A Nanobody Against a Thioredoxin Domain-Containing Protein

The target, a eukaryotic thioredoxin domain-containing protein: MPIITDYKLPSSVDALDLTAESNSPFFISFHASRDPNTGEPWCPDVRAALPPLKAAFSADAGPRVAFIEVGHRPEWRDTTNVYRTKWNVRNLPTLARYERVDGKVKEVGRLVEGEILDSKRLKEFINGSSASL

The starting binder, a nanobody of 119 residues: QVKLQESGGGLVQPGGSLRLSCASSVPLTGKYYRGWYRQAPGKQRELVAGIISIGYTNYADSVKGRFTISRDDAKNTVFLQMNSLTTEDTAVYYCNAEVGVRGDWDGYWGQGTQVTVSS

Predicted starting complex, target first:
Amino acid sequence: MPIITDYKLPSSVDALDLTAESNSPFFISFHASRDPNTGEPWCPDVRAALPPLKAAFSADAGPRVAFIEVGHRPEWRDTTNVYRTKWNVRNLPTLARYERVDGKVKEVGRLVEGEILDSKRLKEFINGSSASL
Amino acid sequence: QVKLQESGGGLVQPGGSLRLSCASSVPLTGKYYRGWYRQAPGKQRELVAGIISIGYTNYADSVKGRFTISRDDAKNTVFLQMNSLTTEDTAVYYCNAEVGVRGDWDGYWGQGTQVTVSS
């Protein structure tokens, strides 16, 4: 399954396991948590982005993505939120791309908010090589 | 203070159409979201359709191709055109507006309008 909804995010980028060729590139999409009253993410930009994200990662042979909920509004507003401090998430949604570069795992790019809604840009970001980013 | 007023609900036969309206008491500027949700008795409120300020829309799978969200910014109003209605569409329909502030959102809800699809 290329979309992972129960992924256990490690403490840092360095701990992502990209040693196997099939594990790279790896994507993480950071989302507002679901509102229990509606079942939808509390952030409207995340709600708008979910359909194109799911479509873009639907191929079984395509790259993997983890969908990570970063918290409800109070947790997101907290400047000590781990996704802000350890993963540099400043916008919701954020789609980040990770690769093994020179023997180390690095974030090689990201798309935020409305950039994810641009289908050409999204496809290029997902399917492009790290050299072209 | 954003206040929302729905109109256009009612009783309609299967296969019929309705158009819901939701007027906002004030213009929404900057980042905003306008949406329609519905809640049938004994069920959780669910998304029907939404539109964000830059024009992208989203729809529940159950209404794709039958319902259309649109807006008239001059009237501060969003619409839900509902075609090919079935009894499964019977619910109270709520309009929603959210205004974006520094990566957070202030949310507002209307009181709801009943849509009943019955022969």

The site on the target comprised the helical residues P44, D45, R47, A48, P52, R73, R77, G114 and L117, and the loop residues P36, N37, T38, E40, W42, C43 and E113. It thus offered nonpolar surface alongside charges of both signs. Residues are numbered sequentially along each chain, with no antibody numbering scheme.

Nothing here was measured: every structure and every effect on binding was computed. Each variant carried one mutation in the binder and was compared with the parent, the best design up to that point.

(1) E98→D was estimated to diminish binding greatly. In the parent, this CDR3 glutamate lay against target P44 and formed salt bridges with target R47 and R73. With aspartate, the complex could not be modelled with confidence. The charge was unchanged but the side chain was one methylene shorter, which suggested that the carboxylate needed the full reach of glutamate.

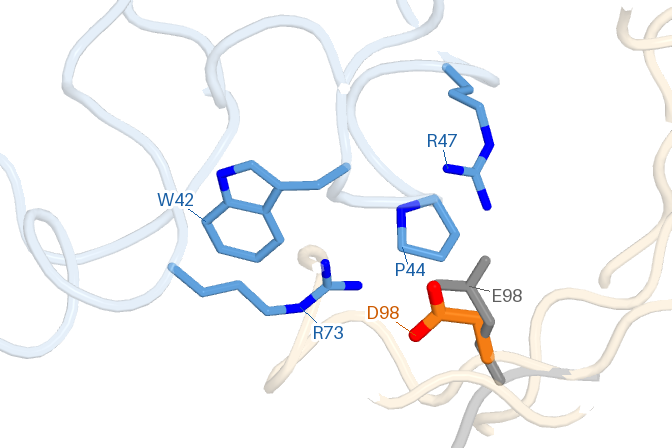
E98→D laid onto the parent's pose, with the old side chain in gray, the new one in orange, and target W42, P44, R47 and R73 in blue. Only one of the repeated predictions is pictured each time, with dashes for its possible hydrogen bonds; the text follows the consensus of the predictions, so the two can differ.

(2) G107→E was predicted to be about neutral for binding. The CDR3 glycine had made no lasting contact with the target, whereas the glutamate formed a salt bridge with target R73. Binder E98 and D104 already paired with that arginine, so a further acid may have had little to add. The parent was kept.

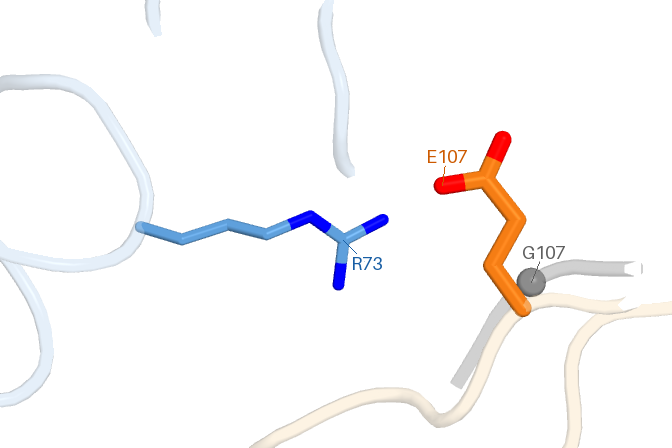
G107→E, shown with target R73.

(3) According to the prediction, the W105→I variant bound far worse than the parent. The CDR3 tryptophan had rested on target C43 and P44, while its backbone formed a hydrogen bond with target R73. No reliable binding arrangement emerged for isoleucine. Although also hydrophobic, a small branched side chain probably could not replace the broad, flat face of the indole.

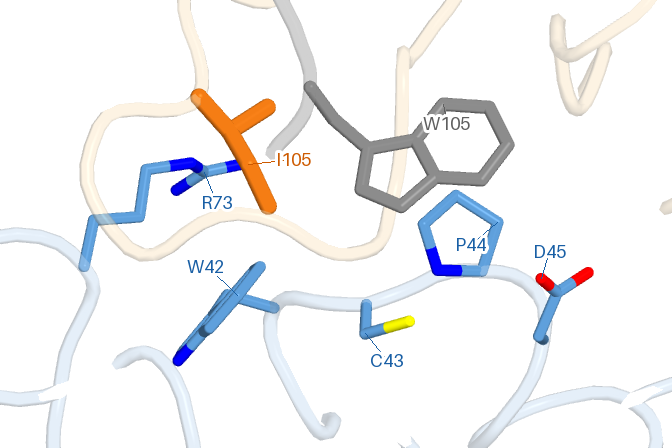
W105→I laid onto the parent's pose, with target W42, C43, P44, D45 and R73.

(4) Y33→Q ranked far below the parent in predicted binding. The tyrosine, in CDR1, had lain against target P44 and R47, and the glutamine variant had no well-defined position on the target. Glutamine may have been a poor substitute because it still took up room beside the proline while offering a polar amide in place of a ring.

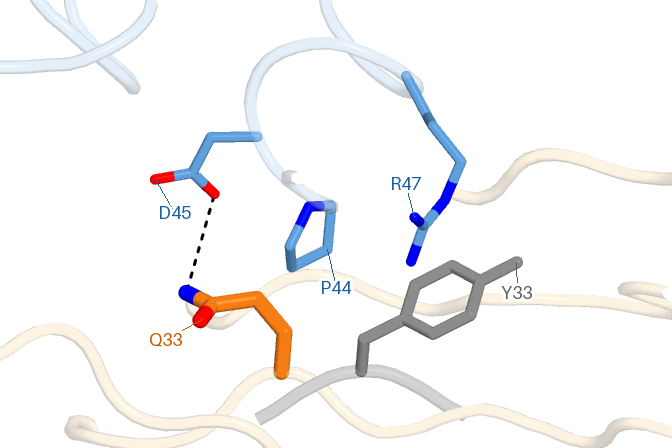
Y33→Q, shown with target P44, D45 and R47.

(5) Relative to the parent, E98→R made the modelled interaction much weaker. The glutamate had paired with target R47 and R73, and reversing its charge left the placement of the binder uncertain. Repulsion from those two arginines was the likely cause, perhaps compounded by the longer side chain.

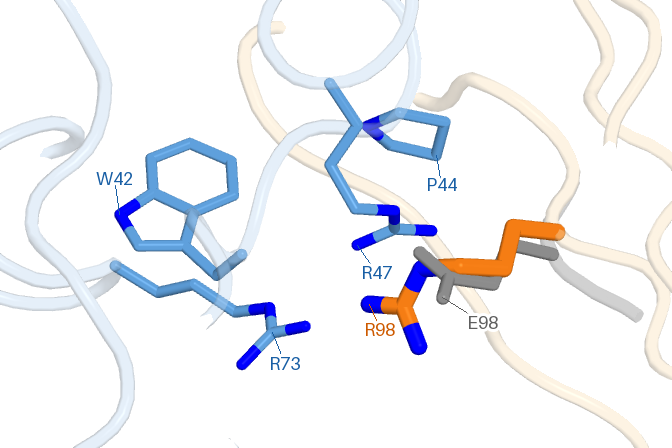
E98→R, shown with target W42, P44, R47 and R73.

(6) With K31→H, the binder was expected to be far looser than the parent. This CDR1 lysine had formed salt bridges with two target acids, D45 and E113. The histidine variant yielded no dependable complex. Histidine is shorter than lysine and mostly uncharged at neutral pH, so it presumably could not satisfy the acidic pair.

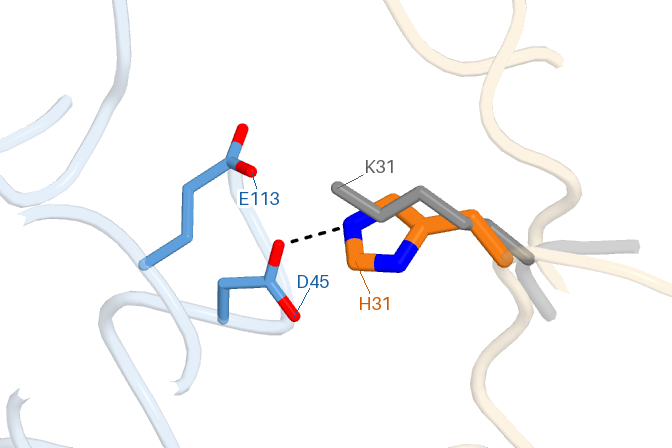
K31→H, shown with target D45 and E113.

(7) Y33→G was estimated to boost binding greatly. The tyrosine's packing on target P44 and R47 gave way to a glancing contact with P44, and binder E98 lost its salt bridge with R47. CDR3, however, gained contacts: W105 met target D45, its backbone formed a hydrogen bond with target R77, and D106 formed a salt bridge with the same arginine. Removing the side chain altogether, as glutamine had not done, may have let the binder settle differently on the site. This variant became the parent.

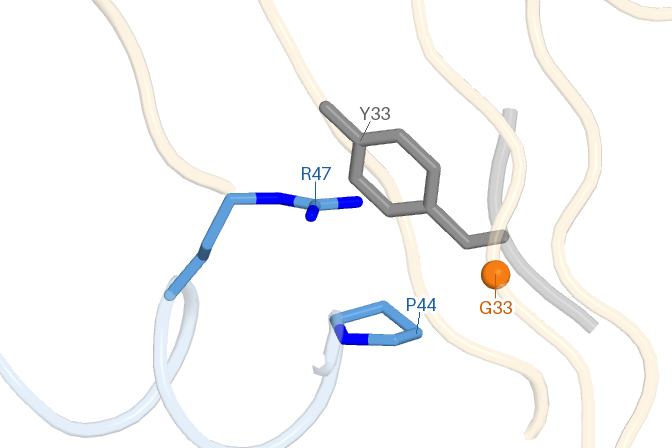
Y33→G, shown with target P44 and R47.

(8) E98→L was predicted to be strongly unfavorable for binding. Leucine preserved the packing on target P44 but could not form the salt bridge with R73. Elsewhere, binder N58 came to rest on target R47, and framework Q44 of the binder lost its hydrogen bonds to the backbone of target P36 and N37. Nonpolar contact alone appeared insufficient at position 98, and the parent was retained.

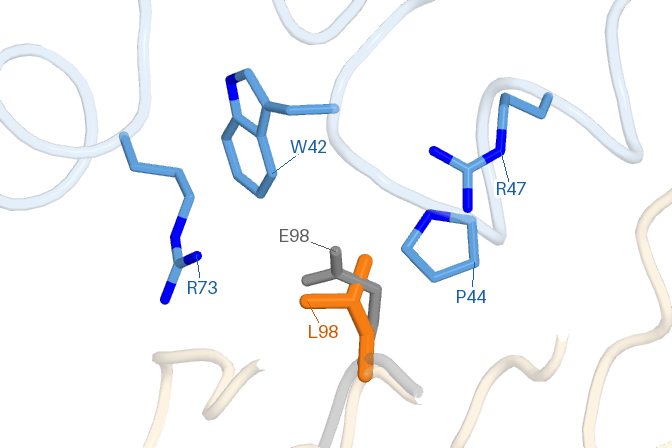
E98→L, shown with target W42, P44, R47 and R73.

(9) The I52→V variant was predicted to bind far worse than the parent. In CDR2, isoleucine had spanned target P44 and A48, whereas valine reached only P44. Binder Q44 also lost its hydrogen bond to the backbone of target N37. So large a penalty for one methylene suggested that this nonpolar patch required a close fit.

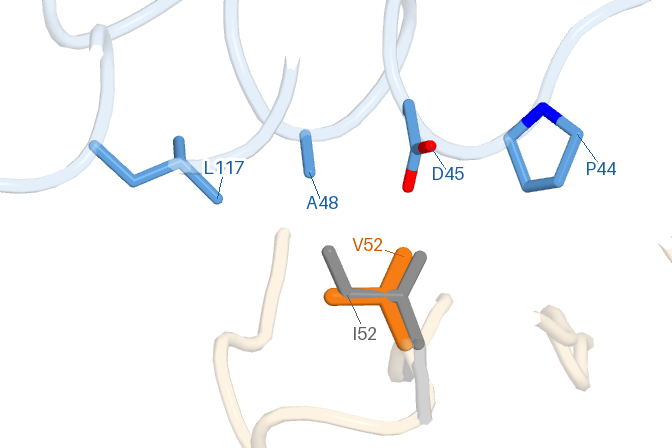
I52→V, shown with target P44, D45, A48 and L117.

(10) The calculation placed Y56→L far below the parent. This CDR2 tyrosine had lain against target L117 and formed a hydrogen bond with its backbone. With leucine, no convincing bound arrangement was found. The mutation removed both the aromatic ring and the hydroxyl, so it could not show which mattered more.

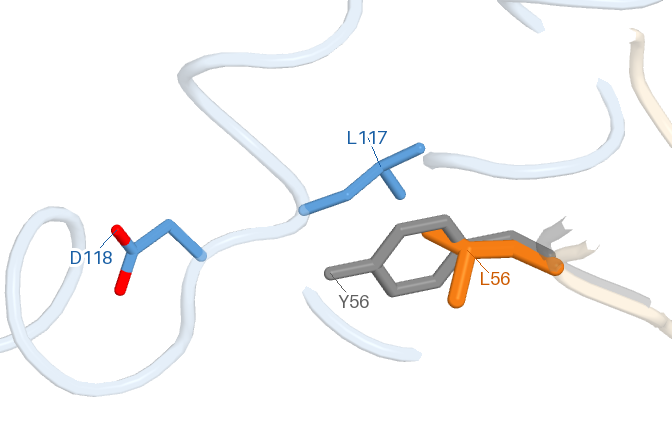
Y56→L laid onto the parent's pose, with target L117 and D118.

(11) Relative to the parent, N58→F made the predicted interaction stronger. The CDR2 asparagine had touched only target A48, while phenylalanine covered both R47 and A48, plausibly because a flat ring suits an arginine side chain and an alanine methyl. Binder Y56 gained packing on target A48, binder N96 a hydrogen bond with target R47, and binder W109 packing on target T38. The backbone hydrogen bonds from binder Q44 to target N37 and from Y56 to target L117 were lost, so neither seemed indispensable. The mutation was carried forward alongside Y33→G.

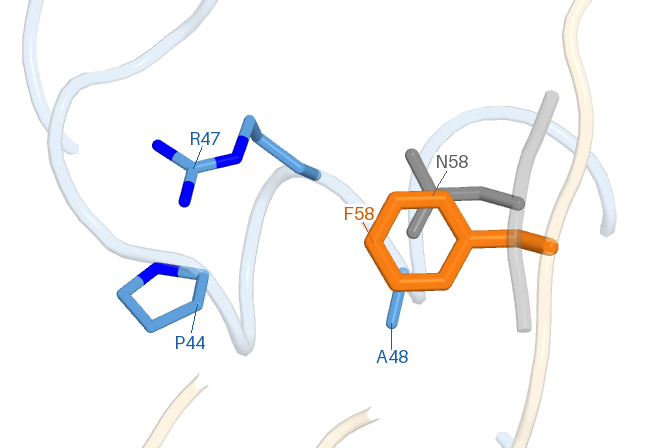
N58→F, shown with target P44, R47 and A48.

(12) With G100→R, the binder was expected to be tighter than the parent. The glycine, in CDR3, had no persistent contact with the target, and arginine reached out to form a salt bridge with target E113. That acid also paired with binder K31, and the gain suggested that the acidic part of the site could accept a second positive charge. The new parent carried Y33→G, N58→F and G100→R.

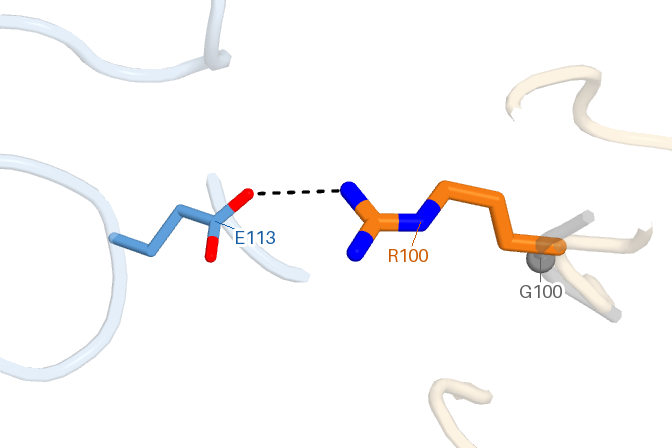
G100→R, shown with target E113.

(13) E98→L, now made in this parent, was estimated to diminish binding sharply. Leucine again kept contact with target P44 and gave up the salt bridge with R73. This time, target R77 also lost its hydrogen bond with the backbone of binder W105 and its salt bridge with binder D106. The secondary losses differed between the two leucine variants, which pointed to the missing carboxylate as the shared cause.

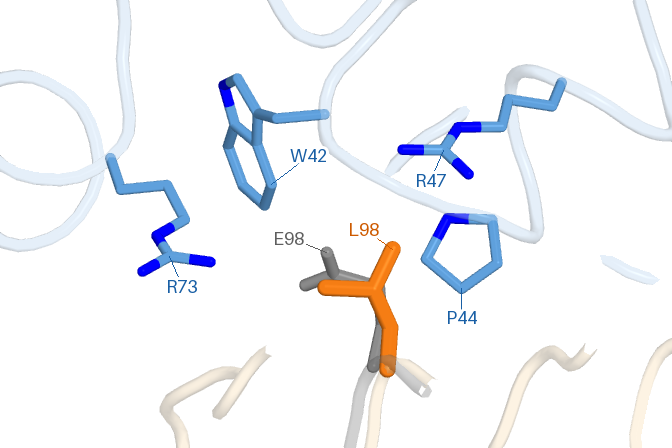
E98→L in the later parent, shown with target W42, P44, R47 and R73.

(14) F58→Y was predicted to be roughly neutral for binding. Tyrosine retained the packing on target R47 and A48 and added a hydrogen bond with R47. The ring seemed to supply the benefit at this position, and the new bond may only have repaid the cost of taking the hydroxyl out of water. Phenylalanine was kept.

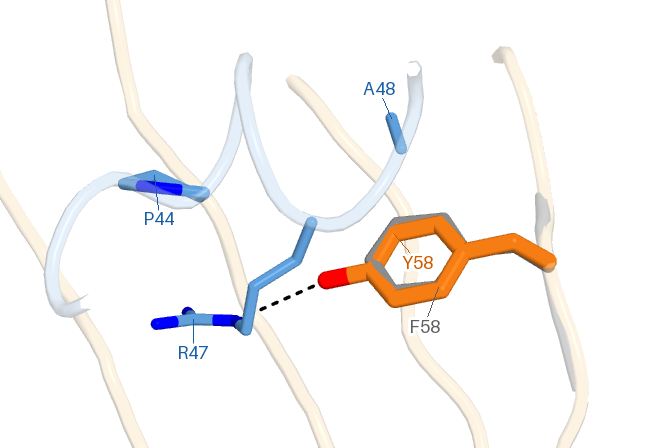
F58→Y, shown with target P44, R47 and A48.

(15) According to the prediction, the D106→N variant bound about as well as the parent. The CDR3 aspartate had formed a salt bridge with target R77, which the neutral asparagine only brushed. That ion pair therefore appeared to contribute little, and was unlikely by itself to explain the earlier gain from Y33→G. The parent was unchanged.

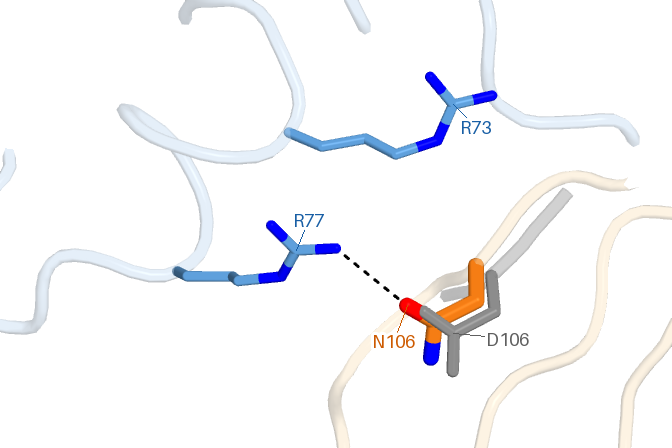
D106→N, shown with target R73 and R77.

(16) D104→N ranked about level with the parent in predicted binding. In the starting design, this CDR3 aspartate had formed salt bridges with target R73 and R77, but in the current parent it merely rested against R77. Asparagine, of nearly the same shape, did likewise, so the charge seemed dispensable at this stage. The mutation was not adopted.

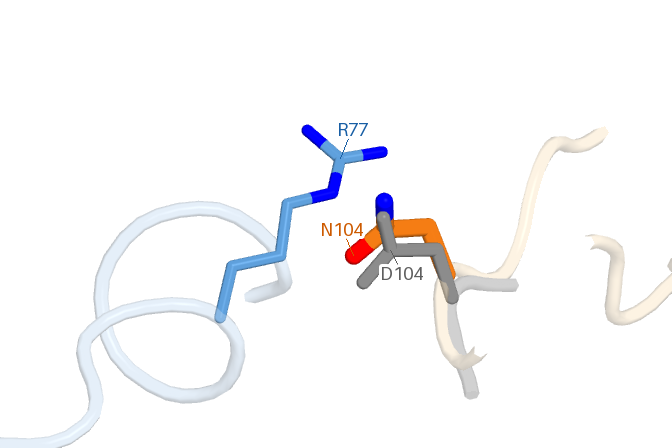
D104→N, shown with target R77.

(17) Relative to the parent, D106→E made the modelled interaction neither clearly stronger nor weaker. Although it kept the negative charge, glutamate only grazed target R77 where aspartate had formed a salt bridge. The backbone of binder W105 also lost its hydrogen bond with R77. As with asparagine, the result suggested that the polar contacts to this arginine counted for little, and the parent was kept.

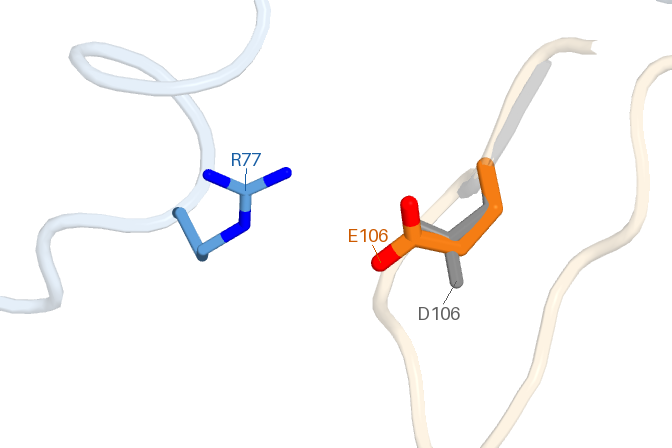
D106→E, shown with target R77.

The best design overall was variant 12, carrying Y33→G, N58→F and G100→R. It was predicted to bind far better than the starting nanobody, and its interface was modelled with confidence.

Its sequence: QVKLQESGGGLVQPGGSLRLSCASSVPLTGKYGRGWYRQAPGKQRELVAGIISIGYTFYADSVKGRFTISRDDAKNTVFLQMNSLTTEDTAVYYCNAEVRVRGDWDGYWGQGTQVTVSS

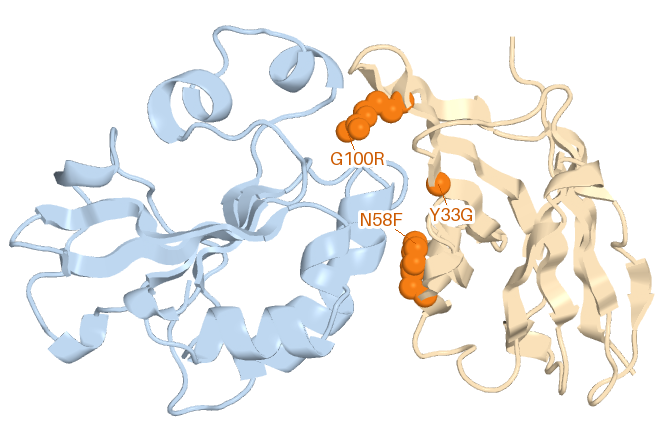
The whole final complex, with the target in pale blue, the binder in pale orange, and the side chains that differ from the start as orange spheres.

The predictions favored a binder that fitted closely over the nonpolar center of the site. This meant tryptophan at position 105 against target W42, C43 and P44, isoleucine at 52 across target P44 and A48, and tyrosine at 56 against target A48 and L117. An aromatic ring at 58, either phenylalanine or tyrosine, suited target R47 and A48. At 33, glycine was much preferred to tyrosine or glutamine. Binder framework residues Y37, Q44, L47 and W109 met the target loop from P36 to E40, but were not varied.

Among the charges, the predictions favored glutamate at binder position 98 for target R73, lysine at 31 for target D45 and E113, and arginine at 100 for E113. They argued against shortening, neutralizing or reversing the acid at 98, against histidine at 31, and against smaller aliphatic residues at 52, 56 and 105. Removing the charge at 104 or 106, or adding one at 107, made little difference, so a salt bridge with this target was not in itself a sign of better predicted binding.